Designing a minibinder against a bacterial GAF domain-containing protein

The site on this bacterial GAF domain-containing protein is rich in arginine, lysine and threonine. Such side chains are comfortable in water, so a binder has to repay the cost of partly burying them.

The target sequence is: MTNDEKLNEFLDGVEGDSFREQCESMCGALREWSPHYDWVGFYWLKTDHLTLGAWSGEQATEHTRIPVSEGICGAAIREGKTVIVDDVQKDDRYLACFLSTRAEIVVPIFDKKNRLIGEIDIDSKQAGAFTDEDRQFLEALAKHVGSLKSGKA

The starting design, a helical minibinder of 66 residues, is: QYTFEEIFEIMKELLELYEDDEDEEYDRELDELMDEADRNRASGKISKKQYYQILEIYQDWLDLAN

Computed backbone of the complex, before any changes:
């Protein structure tokens, strides 16, 4: 199955009347499709902070607002590209959200004008959990999400 | 400088004004108040419950601004 076909099938299952509700549905669906995605969230960028939007996981994060100067989430914004950390215990940038987290992937979201507007953040209890297949799918999803937000401007 | 009640009420008013007129001055004021709320939460000047009430207004604004 191609990434485009996988994305279309995934999106067919997304529910919700509002953008926030659709993002909540996406977070839940990602966890159902990939059992090693233990926490999934969207962060929205404004000025110099990332603010938590929709999420899904066993517990809430305490990191509802993250300065772009901090964490793996900030690194993805500063670098403008996907950041994969195979083991957060070996990464000095990691902001400890959950004691059980071993791996993290952060995928930037760009709007139709190629402006950085946010990111998808995923934590896993499995070290090395995120592959190039995960990256490619999540980058395709992030592109779709970015088009939804800017298409309404 | 501001109490919880002042931050909350000013941000609610700014959100309503932004819905009517998307002036960038409102953006700056909302950001400044949210930054103050972050500091007040960190210092214990406002409770977790109060902080989340302020955060919800900011989240609602982010949905409109993008």
């Amino acid at each position: 199955m191609t990434n485009d076909e996988k994305l279309n099938e995934f999106l067919d299952g997304v529910e919700g009347d509002s953008f926030r509700e659709q993002c909540e549905s996406m977070c839940g669906a990602l966890r159902e499709w990939s059992p090693h995605y233990d926490w999934v969230g969207f962060y929205w960028l404004k000025t110099d902070h990332l603010t938590l939007g929709a999420w899904s996981g066993e517990q809430a994060t305490e990191h509802t607002r993250i300065p772009v100067s901090e964490g793996i989430c900030g690194a993805a914004i500063r670098e403008g590209k996907t950041v994969i950390v195979d083991d957060v215990q070996k990464d000095d940038r990691y902001l400890a959200c959950f004691l059980s987290t071993r791996a993290e992937i952060v995928v930037p979201i760009f709007d139709k004008k190629n402006r950085l507007i946010g990111e998808i953040d995923i934590d896993s209890k499995q070290a090395g959990a995120f592959t190039d297949e995960d990256r490619q799918f999540l980058e395709a999803l992030a592109k779709h999400v970015g088009s939804l937000k800017s298409g309404k401007a | 400088q501001y109490t919880f009640e002042e931050i909350f009420e000013i941000m609610k008013e700014l959100l309503e004004l932004y819905e009517d007129d998307e002036d960038e001055e409102y953006d700056r004021e909302l950001d400044e108040l949210m930054d103050e709320a972050d500091r007040n939460r960190a210092s214990g000047k406002i409770s977790k419950k109060q902080y989340y009430q302020i955060l919800e207004i900011y989240q609602d604004w982010l949905d409109l601004a993008n």

All structures and effects on binding described here are computed, not measured. Each round modifies the parent, meaning the best design so far.

Round 1 makes D38N in binder helix 2, where the aspartate forms a salt bridge with target R65. Introducing it brings a large decline in predicted binding, and no reliable complex emerges. Asparagine keeps the size but lacks the charge, so charge pairing with the arginine probably matters.

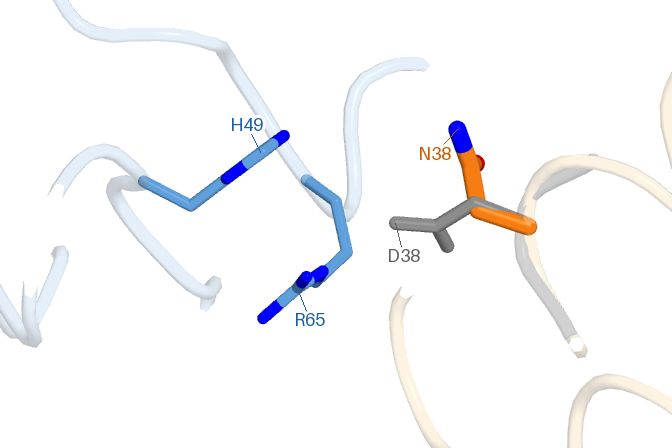
Binder D38N is laid onto the parent's pose, with the old side chain in gray, the new one in orange, and target H49 and R65 in blue. The close-ups each come from a single predicted structure, whose polar contacts are dashed; the discussion ignores those that don't recur across predictions.

Round 2 tests N66K at the binder's C-terminus, which rests against target K149. The model judges the variant inconsequential, and the parent stays. The lysine only grazes target K46, R115 and K152, suggesting that this end contributes little.

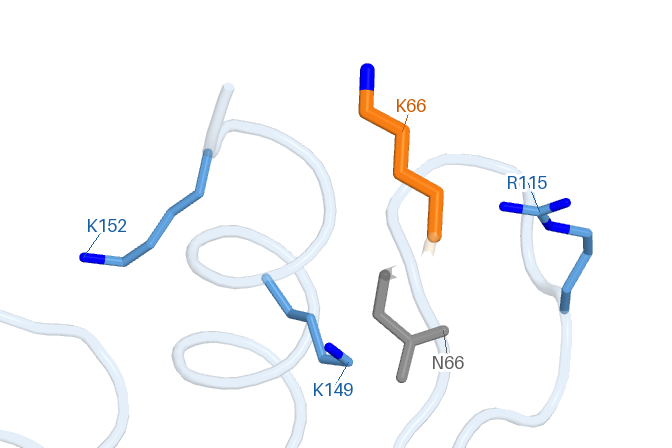
Binder N66K is shown with target R115, K149 and K152.

Round 3 combines D38R, at the salt bridge to target R65, with Q59L in helix 3. Binder Q59 makes a backbone hydrogen bond to target R20 and also bonds to the backbone of target L52. Per the model, the pair probably impairs recognition severely, leaving the binder's placement uncertain. Arginine facing arginine should repel, and leucine has no hydrogen-bonding side chain, but their shares cannot be separated.

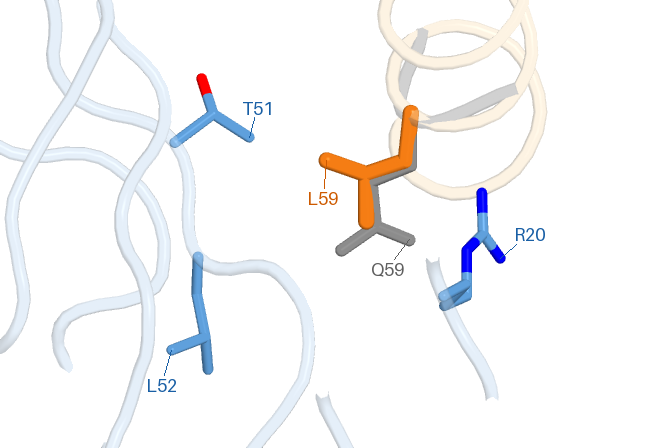
Binder Q59L is laid onto the parent's pose beside target R20, T51 and L52.

Round 4 pairs L62I with D63G in helix 3, where the leucine lies against target K46 and T51 and the aspartate forms a salt bridge with target R20. The pair appears to compromise predicted binding. Isoleucine touches target W44 and T51, and glycine makes a backbone hydrogen bond to target K149. Binder D27 also loses its bridge to target K46, and binder Q59 its bond to target R20. The new contacts probably cannot repay these losses.

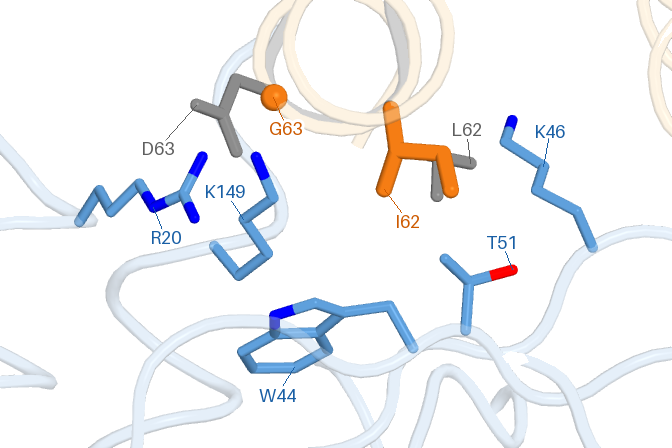
Binder L62I and D63G are shown with target R20, W44, K46, T51 and K149.

Round 5 makes N66V, replacing the asparagine that touches target K149. The computed verdict is essentially unchanged binding, and the parent is retained. Valine meets the same lysine, so the amide seems dispensable.

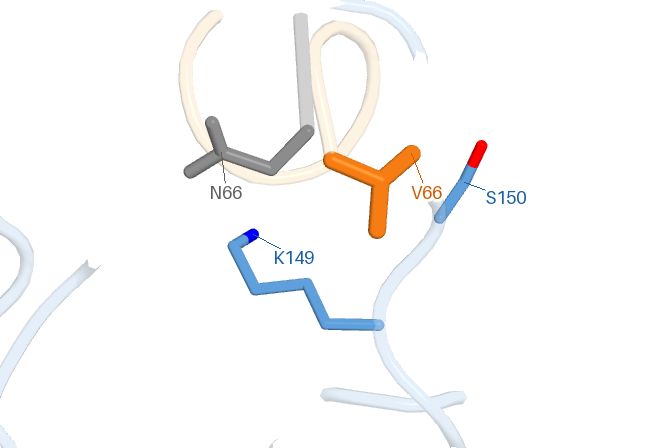
Binder N66V is shown with target K149 and S150.

Round 6 joins M34Q, at a helix 2 methionine lying against target R65, to Q59F, at the glutamine bonded to target R20 and L52. Introducing both gives a steep decline in predicted binding, with no dependable pose. A more polar neighbor for the arginine, or a bulky ring replacing the amide, could be responsible.

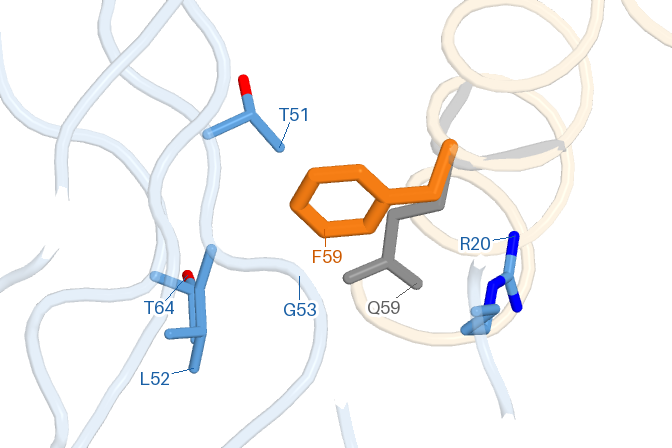
Binder Q59F is laid onto the parent's pose among target R20, T51, L52, G53 and T64.

Round 7 makes D27F and L62F. The helix 2 aspartate pairs with target K46, and the leucine contacts target K46 and T51. The model rates the variant strongly detrimental and cannot place it with confidence. Lost charge and crowding by the rings are both plausible causes.

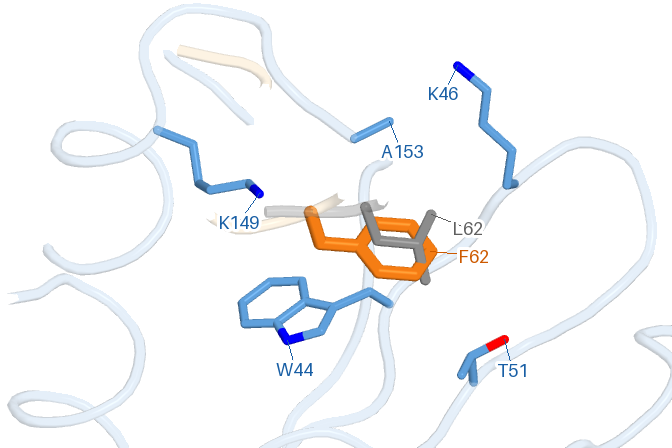
Binder L62F is shown with target W44, K46, T51, K149 and A153.

Round 8 tests Y52Q and L62V in helix 3, where the tyrosine leans on target T64 and the leucine on target K46 and T51. Per the model, recognition is probably much impaired, and the bound arrangement is uncertain. Both substitutions remove nonpolar surface, which may loosen the helix from the threonines.

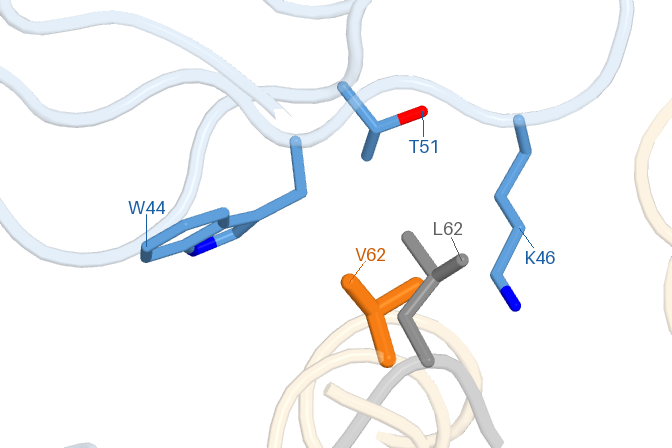
Binder L62V is shown with target W44, K46 and T51.

Round 9 makes Y51E at a helix 3 tyrosine that only brushes target T64 and R65. This appears to compromise modelled binding severely, and no trustworthy pose results. Those light contacts do not explain the loss, although the ring may support the binder's own fold.

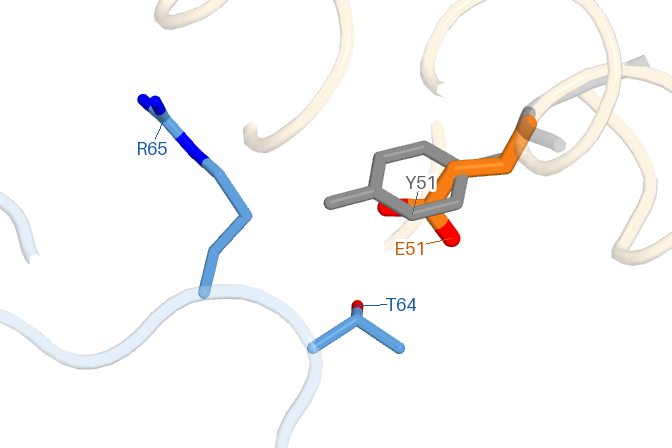
Binder Y51E is laid onto the parent's pose near target T64 and R65.

Round 10 combines E24K, at a helix 2 position without steady target contact, and W61F, at a helix 3 tryptophan resting on target K46. The verdict is improved predicted binding, and this variant becomes the parent. Binder K24 remains unengaged and F61 keeps the lysine contact, while binder D31 gains packing and a salt bridge with target K46. The smaller ring may make room for that pairing, though an effect of E24K cannot be excluded.

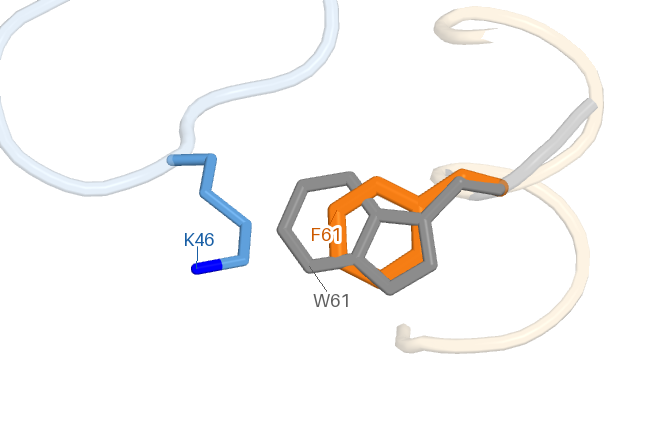
Binder W61F is shown with target K46.

Round 11 makes M34P, replacing the methionine alongside target R65. Introducing it produces a large drop in predicted binding and no reliable complex. Proline probably disturbs helix 2, besides removing a long side chain suited to lying along an arginine.

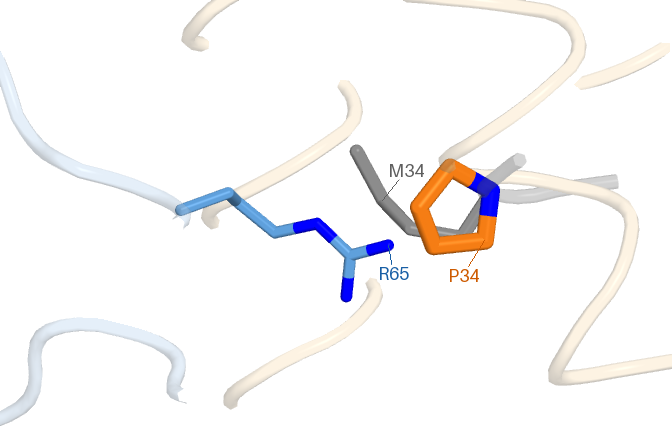
Binder M34P is laid onto the parent's pose beside target R65.

Round 12 pairs Y51T, at the tyrosine skimming target T64 and R65, with Q59Y, at the glutamine bonded to target R20 and L52. The model finds the variant highly detrimental, with an uncertain pose. Either losing the original ring or forcing a new one against the target backbone could account for this.

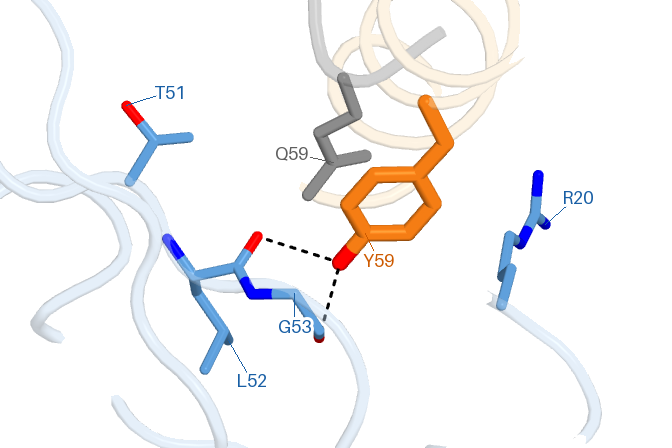
Binder Q59Y is shown with target R20, T51, L52 and G53.

Round 13 tests F8Y, at a helix 1 position with no lasting target contact, and D27E, at the salt bridge to target K46. Per the model, the pair probably enhances recognition, and both substitutions pass into the parent. Binder Y8 stays unengaged, while E27 keeps the bridge and now also packs against the lysine. Glutamate's extra methylene is a plausible reason, but it is not tested alone.

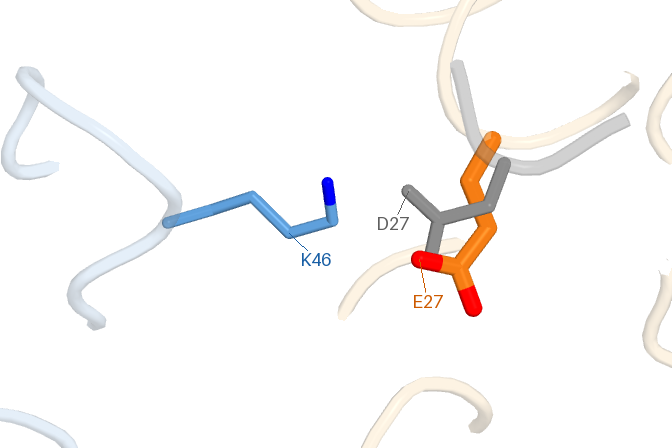
Binder D27E is shown with target K46.

Round 14 makes F61L and L64M in helix 3. The phenylalanine lies against target K46, and the leucine has no consistent target partner. The pair appears to weaken predicted binding greatly, leaving no dependable pose. The lysine may prefer an aromatic face, although L64M could also contribute.

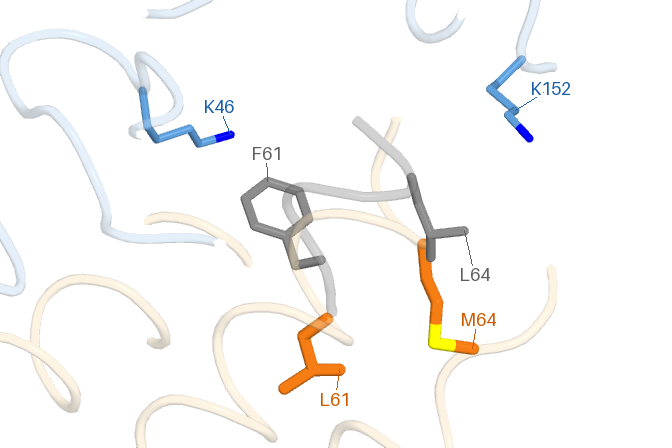
Binder F61L and L64M are shown with target K46 and K152.

Round 15 makes A65V in the binder's terminal loop, where alanine scarcely reaches target K152. The computed verdict is improved binding, and the variant becomes the parent. Valine settles against target K46, probably covering more of that lysine's hydrocarbon stem.

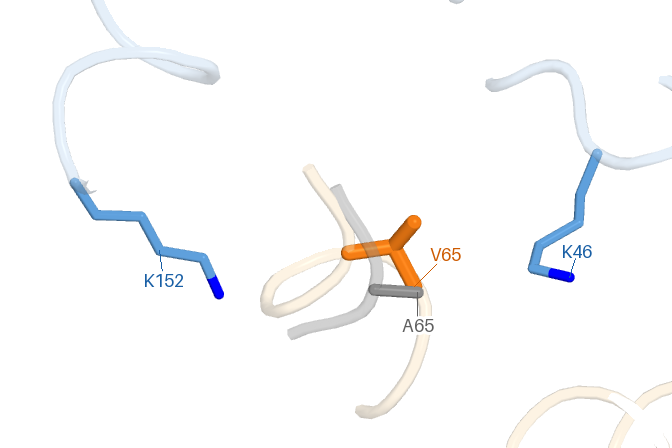
Binder A65V is shown with target K46 and K152.

Round 16 combines L55W and Y58N in helix 3, where the leucine contacts target T64 and R65 and the tyrosine covers target T51. Introducing them yields a sharp decline in predicted binding, and the binder cannot be placed reliably. Tryptophan may overfill one space, or asparagine may underfill the other.

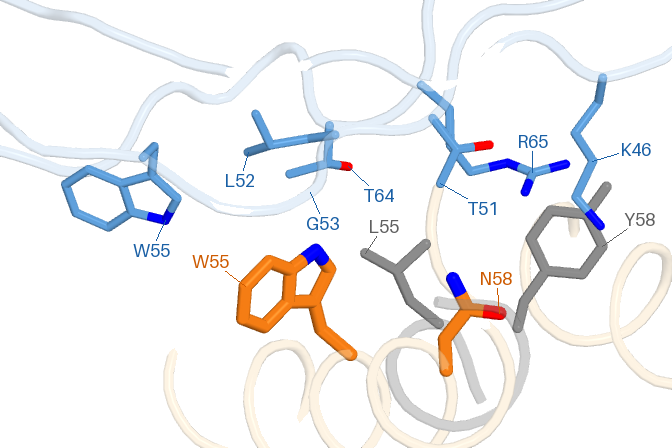
Binder L55W and Y58N are shown with target K46, T51, L52, G53, W55, T64 and R65.

Round 17 tests Q59M alone, at the glutamine bonded to target R20 and L52. The model judges the variant detrimental. Methionine lies against target R20 and G53 but makes neither hydrogen bond, suggesting that packing is an inadequate replacement for the amide.

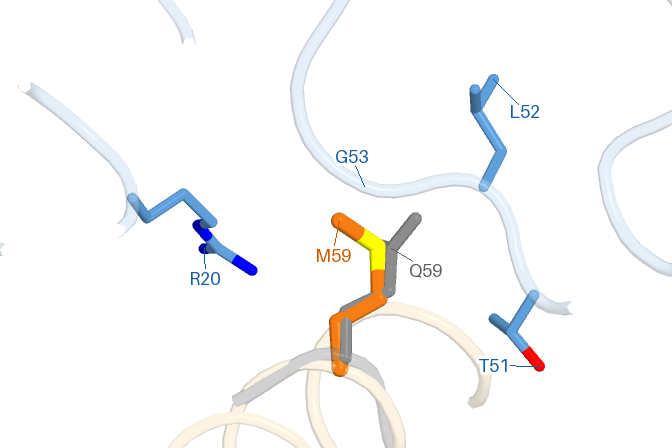
Binder Q59M is shown with target R20, T51, L52 and G53.

Round 18 pairs L62A with N66D. In this parent the leucine contacts target K46 and T51 and makes a backbone hydrogen bond to target K149, while the asparagine grazes target R115, I117, K149, S150 and K152. The pair appears to compromise modelled binding severely. Alanine keeps the backbone bond and touches target W44 and T51, and aspartate bonds backbone to backbone with target K149 and rests on S150. Binder Y58, D63 and L64 gain contacts, but target K46 loses its bridge to binder E27 and its packing with binder E27 and D31. That disruption probably outweighs the gains.

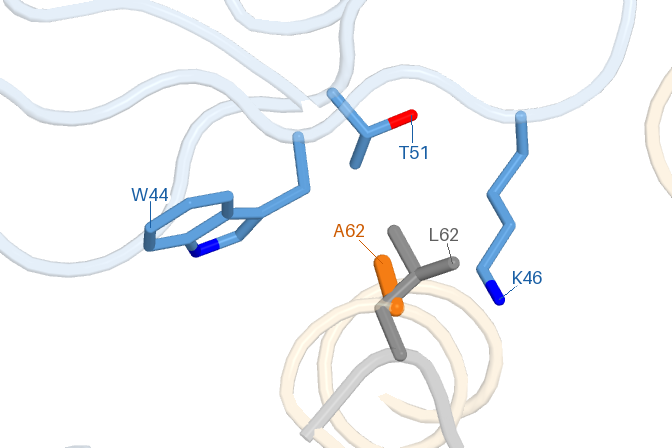
Binder L62A is shown with target W44, K46 and T51.

The best design comes from round 15, carries F8Y, E24K, D27E, W61F and A65V, and is predicted to bind far better than the start. Its confidently modelled interface also includes salt bridges from binder E22 to target K152 and from binder K48 to target E62.

Its sequence is: QYTFEEIYEIMKELLELYEDDEDKEYERELDELMDEADRNRASGKISKKQYYQILEIYQDFLDLVN

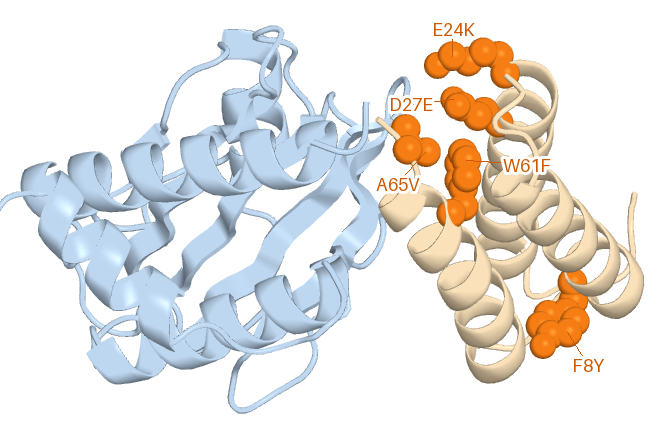
The final complex is shown with the target in pale blue, the binder in pale orange, and side chains that differ from the start as orange spheres.

The predictions favor a binder that meets this target's basic side chains with both charge and packing. Target K46 is surrounded by acids at binder positions 27 and 31, an aromatic ring at 61, leucine at 62 and valine at 65. Target R65 takes acids at binder positions 35 and 38, with methionine at 34 and leucine at 55 alongside, and target R20 takes acids at 60 and 63. Binder Q59 supplies an amide for the target backbone, and binder Y52 and Y58 cover the threonines. Single substitutions argue against neutralizing binder D38, replacing Y51 with an acid, putting proline at 34 or making 59 nonpolar. Paired substitutions suggest, less directly, keeping leucine at binder position 62 and a ring at 61, whereas position 66 accepts lysine or valine with little predicted effect.